# An antibody Fv against SpoIIID

The binder covered a largely helical surface of the sporulation transcriptional regulator SpoIIID, from the Terrabacteria group. Charged and hydrophobic side chains lay close together on this surface, beside a short loop with exposed backbone.

Target sequence: MNDYIVERVLEISEHVIKTESTVRKVSEMFGVSKSTVHKDLTERLPNINKELAEKVKTILEKNKKERHIRGGIATKNKYLQPKN

Starting Fv: VH: EVQLLESGGGLVQPGGSLRLSCAASGFTINKYGMSWVRQAPGKGLEWVSSISDDGDKIYYADSVKGRFTISRDNSKNTLYLQMNSLRAEDTAVYYCARSPWGGPGPPLDFDVWGQGTTVTVSS VL: QAVLTQPASLSASPGASASLTCTLRSGTDVYDVIVYWYQQKPGSPPQYLLRYSSDSNKQQGSGVPSRFSGSKDASANAGILLISGLQSEDEADYYCMIRRVRTTVFGGGTKLTVL

Modelled complex:
């Protein structure tokens, strides 16, 4: 796994942990496809740092649950709160 | 209407300094990532620097790192680029650009651009 | 070796289609990135056209006609901007762009001539 991919995975994971952003929002923010973000967080991150991988896994599961229950409104409001 | 207006360009000798300003109107910059993108005469676009909405994340192209400093003054709704140790290859039109929400890393979808201000570095 | 390579020029007739390529340097897979496209007319700043990751993950810029579309060519490791039904106002420079973690990179641009 080259240095670019390691750096990308760590930057994405740090952002997810700090902001609890969805895969879709991370994809938009980082210019990385949704499938690649998902692979980075679920397959690549555990091979780089298992402690970060467990934190991210919890957040991804929480975001998936909130999407099913609230249609994504809660996650969108936490993540996207534009100010006038 | 949403607008960005750059100023502060001009003619400067190599090794000199300039400070560019980008005044925003019709929106508040504190909600957006802001960037500088330049274009040398007859050449393509080159990203220069970006700053997040809260100013916490700042990024530079390798060609300007250590010489240029991006900053924002949200109370004046203005973005700045301090350019030091200018070189001939810095000659370009400098555009200010906005992107939706600042995040980690340079932004990608520049949805509002200024008209540009011209910097010429020549003896 | 440039991170993104675009042909310097391309010509096509009014009403035809133009396919503008943006080839990524070895080491970056086009399927890993979202490719952003910009149009620049002479004397004007660039304007955001669209971004493309996949058919289910793409975005048209505000006010950009649907005749502009994005795609990817895996075998060429390239992003593609397709402009169908070419009009004279489509004559412009076209830039692709991707993000590399802490930097953003434009292609060299393609000058599209409509004749």

Residues are numbered sequentially along each chain, without an antibody numbering scheme. All structures and effects on binding were computed, and none was measured.

At the start, CDR-L1 lay along the target loop from G31 to S33, while CDR-L3 met target Y4, E7, R8, E11 and F30. Heavy-chain D56 formed a salt bridge with target K18, and other heavy-chain residues rested against target H15, L80, Q81 and K83. Each design was made from, and compared with, the best one so far, called the reference.

## 1. Heavy-chain 102 and light-chain 31

With G to P at heavy-chain position 102 and Y to G at light-chain position 31, predicted binding went up against the starting Fv. Position 102, in CDR-H3, had no stable contact before or after. Position 31, in CDR-L1, kept its hydrogen bond to target S33, which used the backbone and needed no tyrosine ring.

Heavy-chain W101 gained a contact with target M29, perhaps because the neighbouring proline restrained the loop, although the two changes could not be told apart. Both were carried forward.

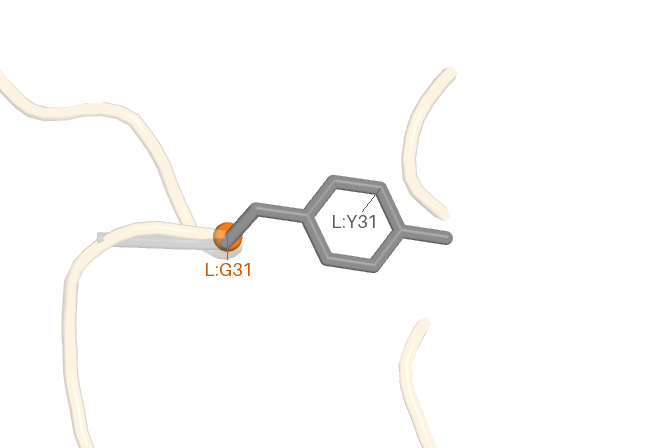
Y to G at light-chain position 31, with the old residue gray and the new one orange; target residues, blue in the close-ups, were too distant to draw here. These views use one predicted model apiece and draw its polar contacts as dashes; the discussion ignores those that don't recur across predictions.

## 2. Light-chain 32

The takeaway for D to E at light-chain position 32 was that predicted binding improved. Both residues made a backbone-to-backbone hydrogen bond with target S33 and lay against target T36. Glutamate gave up aspartate's hydrogen bond to T36 but formed salt bridges with target R8 and R44. Its extra methylene probably carried the same charge far enough to reach both arginines. This design became the reference.

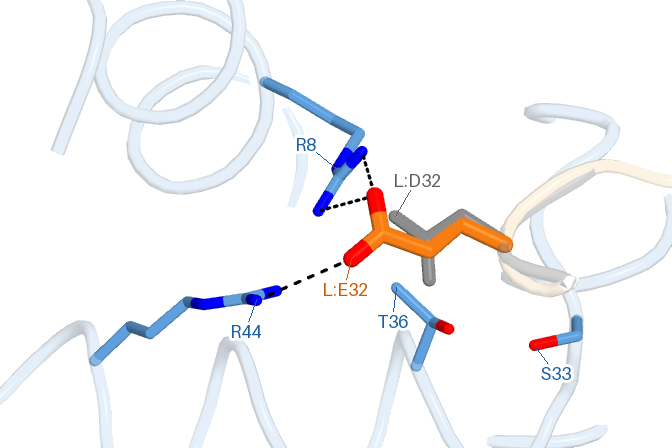
D to E at light-chain position 32, with target R8, S33, T36 and R44.

## 3. Heavy-chain 105

G to D at heavy-chain position 105 pushed predicted binding downward. The CDR-H3 glycine had no lasting contact, whereas aspartate formed a hydrogen bond to target H15. That bond may not have repaid the cost of drawing a carboxylate out of water or losing glycine's backbone freedom. Glycine stayed.

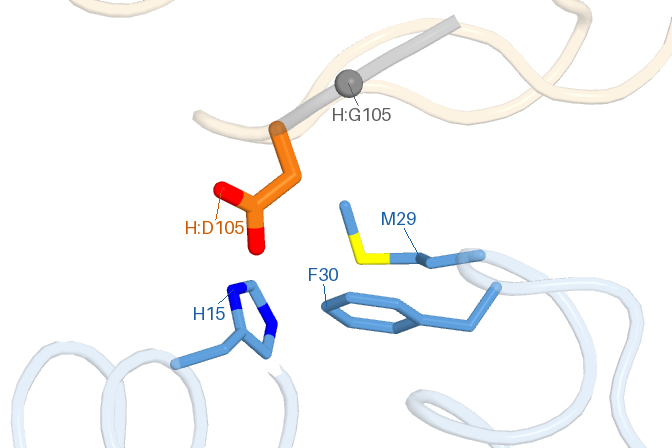
G to D at heavy-chain position 105, with target H15, M29 and F30.

## 4. Light-chain 101

V to F at light-chain position 101 rendered the Fv a far weaker binder in the prediction. This CDR-L3 valine sat against target Y4, E7, R8 and E11, and phenylalanine touched the same residues, so the contacts alone did not explain the loss. A compact, branched side chain presumably fitted this helix face better than a bulky ring. The change was dropped.

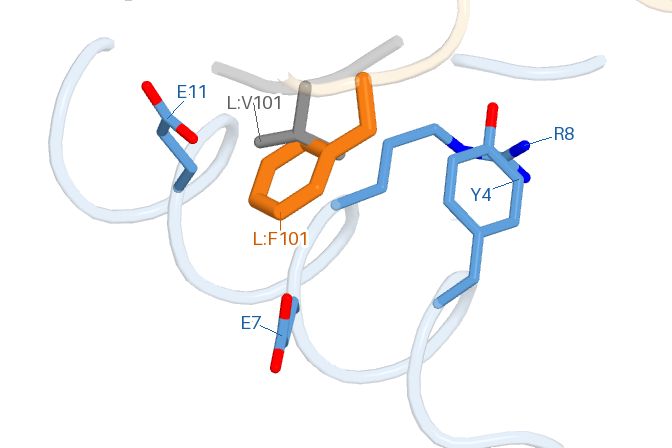
V to F at light-chain position 101, with target Y4, E7, R8 and E11.

## 5. Light-chain 34

I to S at light-chain position 34 seemed to hurt predicted binding badly. The CDR-L1 isoleucine had covered target G31 and V32 while its backbone bonded to that of G31. With serine, the Fv could not be placed reliably on the target. Serine could in principle make the same backbone bond, which suggested that the hydrophobic side chain mattered, perhaps by shielding that bond from water. Isoleucine was kept.

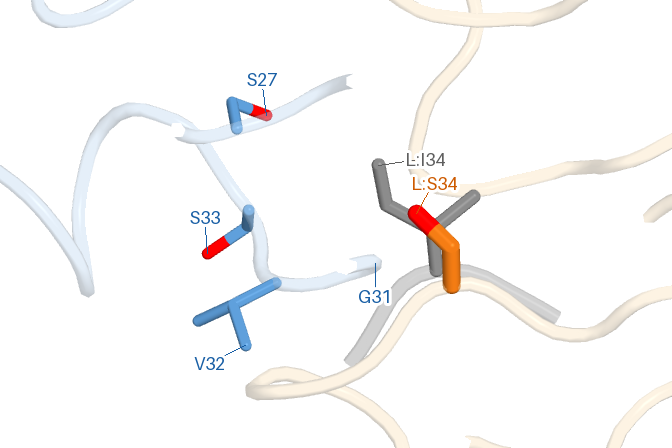
I to S at light-chain position 34, with target S27, G31, V32 and S33.

## 6. Heavy-chain 106

With P to G at heavy-chain position 106, modelled binding went down against the reference. The CDR-H3 proline had no persistent contact, and glycine only grazed target M29. Proline restricts the backbone while glycine frees it, so the loop may have become harder to hold in its bound shape. Proline stayed.

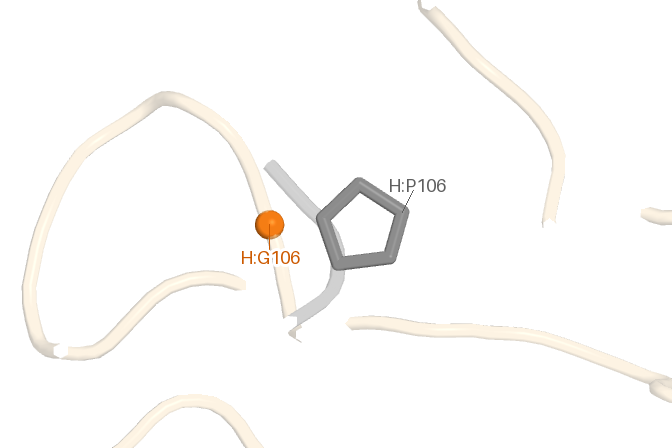
P to G at heavy-chain position 106, with no target residue near enough to draw.

## 7. Heavy-chain 103 and light-chain 53

For G to Y at heavy-chain position 103 with S to Y at light-chain position 53, the upshot was that predicted binding deteriorated sharply. The CDR-H3 glycine had lacked a steady partner, and the CDR-L2 serine had only brushed target S33. The new design gave no dependable binding arrangement. Either large ring could have crowded a space suited to a small residue. Neither was kept.

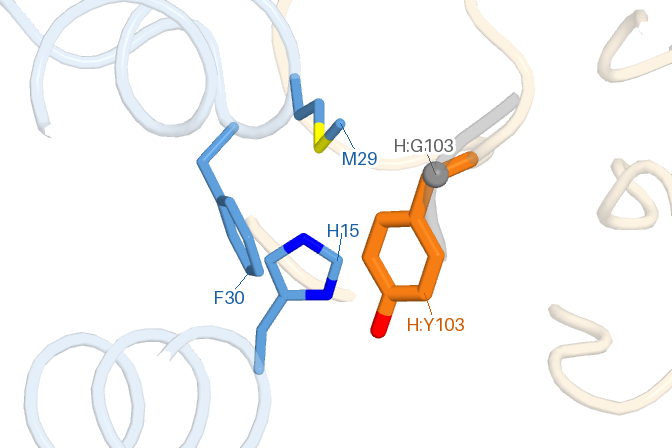
G to Y at heavy-chain position 103, laid onto the reference pose, with target H15, M29 and F30.

## 8. Light-chain 31 and 32

G to L at light-chain position 31 and E to I at light-chain position 32 pushed computed binding steeply downward. Both old residues had bonded to target S33 through their backbones, and the glutamate had paired with target R8 and R44. The new complex was too uncertain to assign contacts. Isoleucine cannot form salt bridges, which offered a likely explanation, though leucine may have contributed. The reference stood.

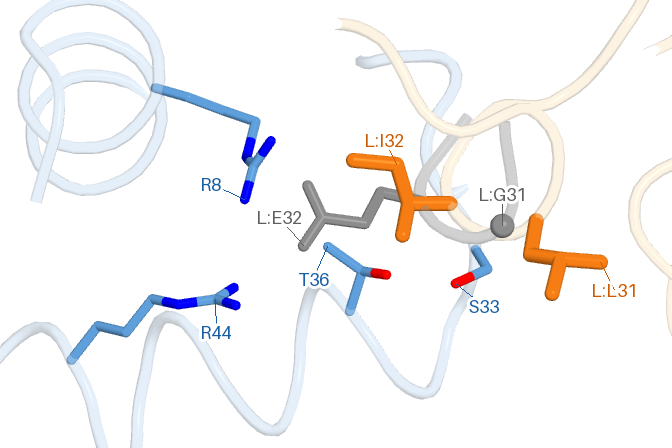
G to L at light-chain position 31 and E to I at 32, with target R8, S33, T36 and R44.

## 9. Heavy-chain 99 and light-chain 57

S to D at heavy-chain position 99 and N to D at light-chain position 57 made the Fv a much stronger predicted binder. Position 99, in CDR-H3, had no stable target contact with either residue. Position 57, in CDR-L2, lay against target K34 both before and after.

These contacts did not explain the gain. A negative charge beside the lysine may have added attraction even without a salt bridge, or the heavy-chain aspartate may have helped shape its loop. Neither was tested alone, and both entered the reference.

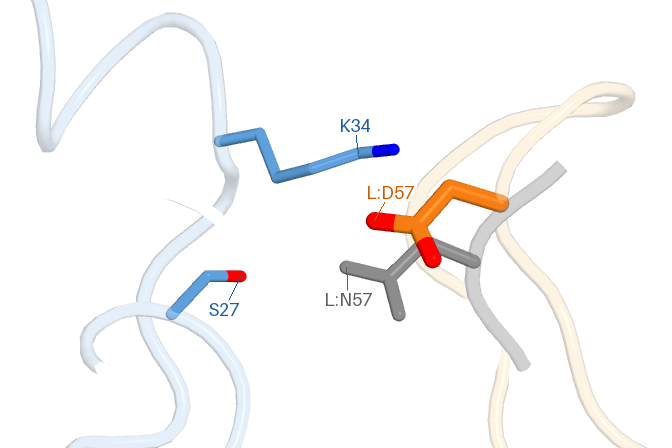
N to D at light-chain position 57, with target S27 and K34.

## 10. Light-chain 31

G to P at light-chain position 31 seemed to matter little for predicted binding. The backbone hydrogen bond to target S33 persisted, as it had with both tyrosine and glycine. The position apparently contributed through its main chain, in a shape that proline could also adopt. The reference kept glycine.

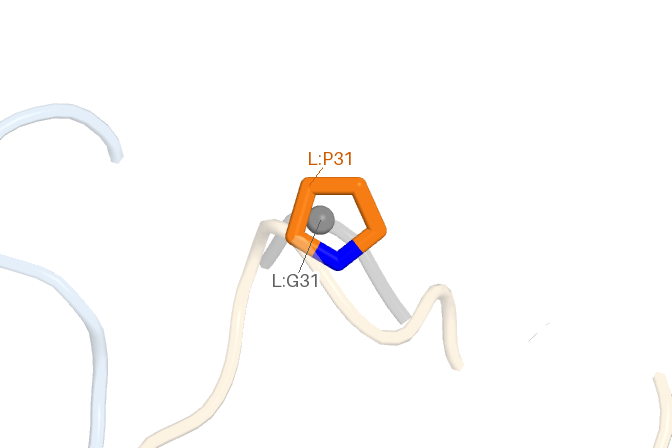
G to P at light-chain position 31, with no target residue near enough to draw.

## 11. Heavy-chain 103 and 104

With G to I at heavy-chain position 103 and P to W at heavy-chain position 104, predicted binding fell below the reference. Isoleucine merely skimmed target M29, as glycine had. Proline had by now settled against M29, and tryptophan lost that contact without finding another. The lost packing or an altered CDR-H3 shape could have been responsible. Both changes were dropped.

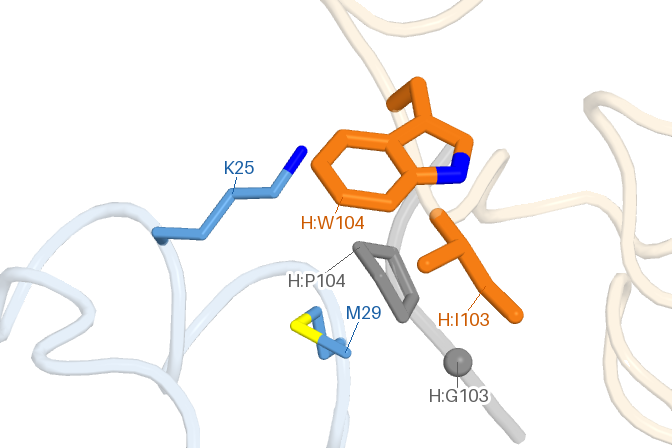
G to I at heavy-chain position 103 and P to W at 104, with the old binder laid onto the new pose beside target K25 and M29.

## 12. Heavy-chain 102 and light-chain 32

The takeaway for P to L at heavy-chain position 102 with E to D at light-chain position 32 was that expected binding deteriorated greatly. Leucine lost proline's faint contact with target M29. Aspartate recovered the hydrogen bond to target T36 but lost the salt bridges to target R8 and R44. This reversed design 2, so the shorter acid probably caused part of the decline, while leucine's share was unknown. Neither was kept.

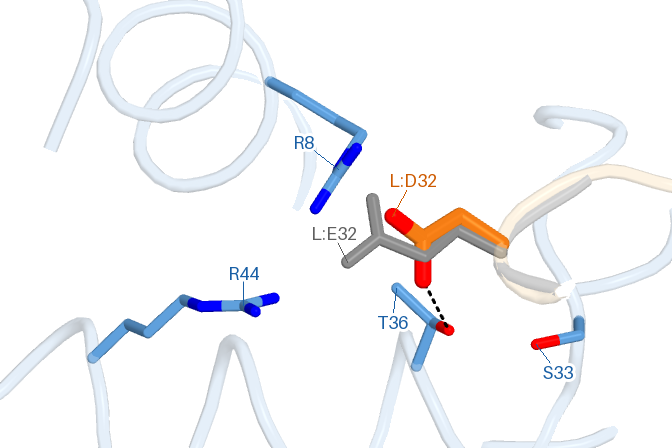
E to D at light-chain position 32, with target R8, S33, T36 and R44.

## 13. Light-chain 99 and 100

R to S at light-chain position 99 and R to I at light-chain position 100 drove predicted binding down. In CDR-L3, R99 had lain across target F30 and G31, whereas serine made only glancing contact with target Y4 and F30. Isoleucine preserved the packing of light-chain R100 against target Y4.

The Fv also shifted: heavy-chain W101 gained contact with target Q81, and heavy-chain D56 lost its salt bridge to target K18. The long arginine side chains may therefore have helped seat the whole Fv, and both stayed.

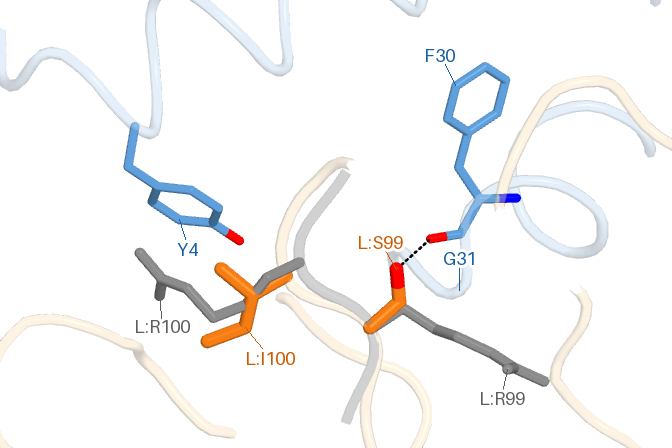
R to S at light-chain position 99 and R to I at 100, with target Y4, F30 and G31.

## 14. Heavy-chain 102 and light-chain 53

P to I at heavy-chain position 102 and S to Y at light-chain position 53 left the Fv with far weaker modelled binding. The old residues had only lightly touched target M29 and S33, respectively, and the new design had no reliable placement. The same tyrosine had appeared in design 7, raising suspicion of crowding, but it was never tested alone and losing the proline could also have mattered. The reference was unchanged.

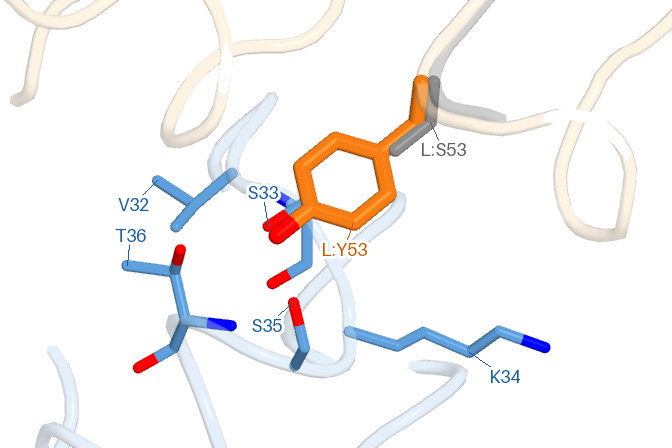
S to Y at light-chain position 53, laid onto the reference pose, with target V32 through T36.

## 15. Light-chain 51 and 53

R to N at light-chain position 51 and S to N at light-chain position 53 appeared to harm predicted binding severely. The framework arginine had formed a salt bridge with target E28, which the shorter, neutral asparagine did not replace. Asparagine at 53 sat more fully against target S33 than serine had, while light-chain G31 lost its backbone bond to S33. Either the missing charge pair or a disturbance at the target loop could have explained the result. Both changes were discarded.

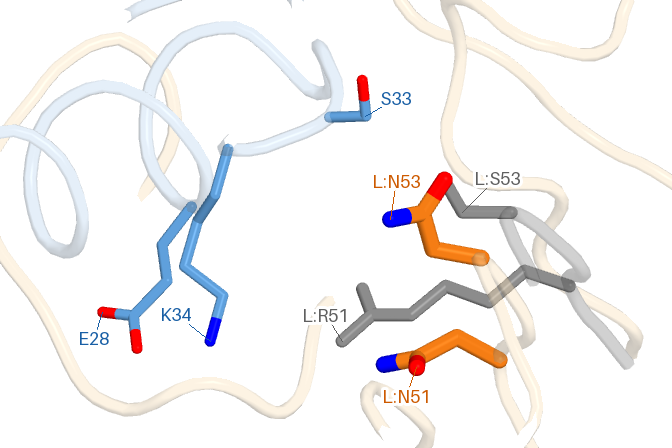
R to N at light-chain position 51 and S to N at 53, with target E28, S33 and K34.

## 16. Heavy-chain 56 and light-chain 36

With D to Q at heavy-chain position 56 and Y to S at light-chain position 36, computed binding dropped far below the reference. The CDR-H2 aspartate had paired with target K18, and the CDR-L1 tyrosine had just reached target E28 and G31. No trustworthy complex emerged afterwards. Glutamine removed a complementary charge and serine removed bulk that may have supported nearby loops, but their effects were not separated. Neither was kept.

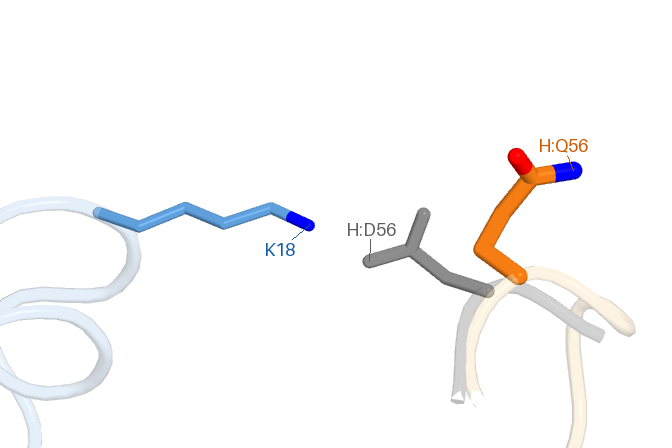
D to Q at heavy-chain position 56, laid onto the reference pose, with target K18.

## The best design

Design 9 was the best overall, with a confidently modelled interface and far better predicted binding than the start. Its heavy-chain changes were S to D at position 99 and G to P at 102. Its light-chain changes were Y to G at position 31, D to E at 32 and N to D at 57.

Final Fv: VH: EVQLLESGGGLVQPGGSLRLSCAASGFTINKYGMSWVRQAPGKGLEWVSSISDDGDKIYYADSVKGRFTISRDNSKNTLYLQMNSLRAEDTAVYYCARDPWPGPGPPLDFDVWGQGTTVTVSS VL: QAVLTQPASLSASPGASASLTCTLRSGTDVGEVIVYWYQQKPGSPPQYLLRYSSDSDKQQGSGVPSRFSGSKDASANAGILLISGLQSEDEADYYCMIRRVRTTVFGGGTKLTVL

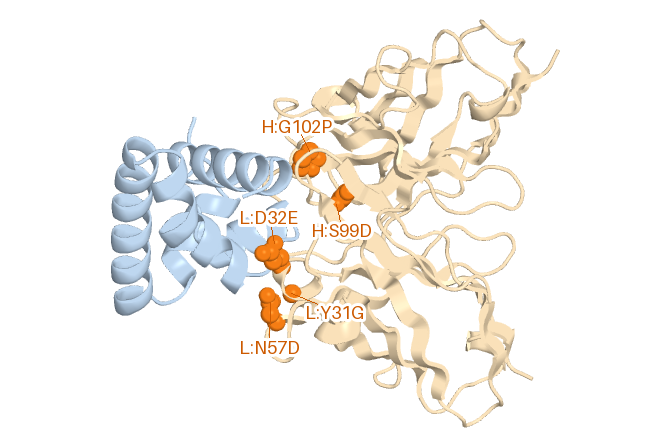
The whole final complex, with the target pale blue, the binder pale orange and the side chains that differ from the start as orange spheres.

## What SpoIIID wanted from a binder

The predictions favored a CDR-L1 whose backbone bonded to the target loop at G31 and S33. Light-chain position 32 did best with an acid long enough to reach target R8 and R44, and light-chain 34 with a hydrophobic side chain over target G31 and V32. In CDR-L3, the favored arrangement had a compact valine at 101 against the target helix and a long side chain at 99 across target F30. Heavy-chain W101 and P104 covered target M29.

Complementary charges completed the favored interface, although their separate contributions were not isolated. Heavy-chain D56 paired with target K18, heavy-chain K57 with target E11 and E14, light-chain R51 with target E28, and light-chain R102 with target E7 and E11. Aspartates at heavy-chain 99 and light-chain 57 were favored as a pair.

The predictions argued against phenylalanine at light-chain 101, serine at light-chain 34, aspartate at heavy-chain 105 and glycine at heavy-chain 106. On the less direct evidence of paired changes, they also disfavored removing salt bridges, replacing heavy-chain P102 or P104, and enlarging heavy-chain G103 or light-chain S53.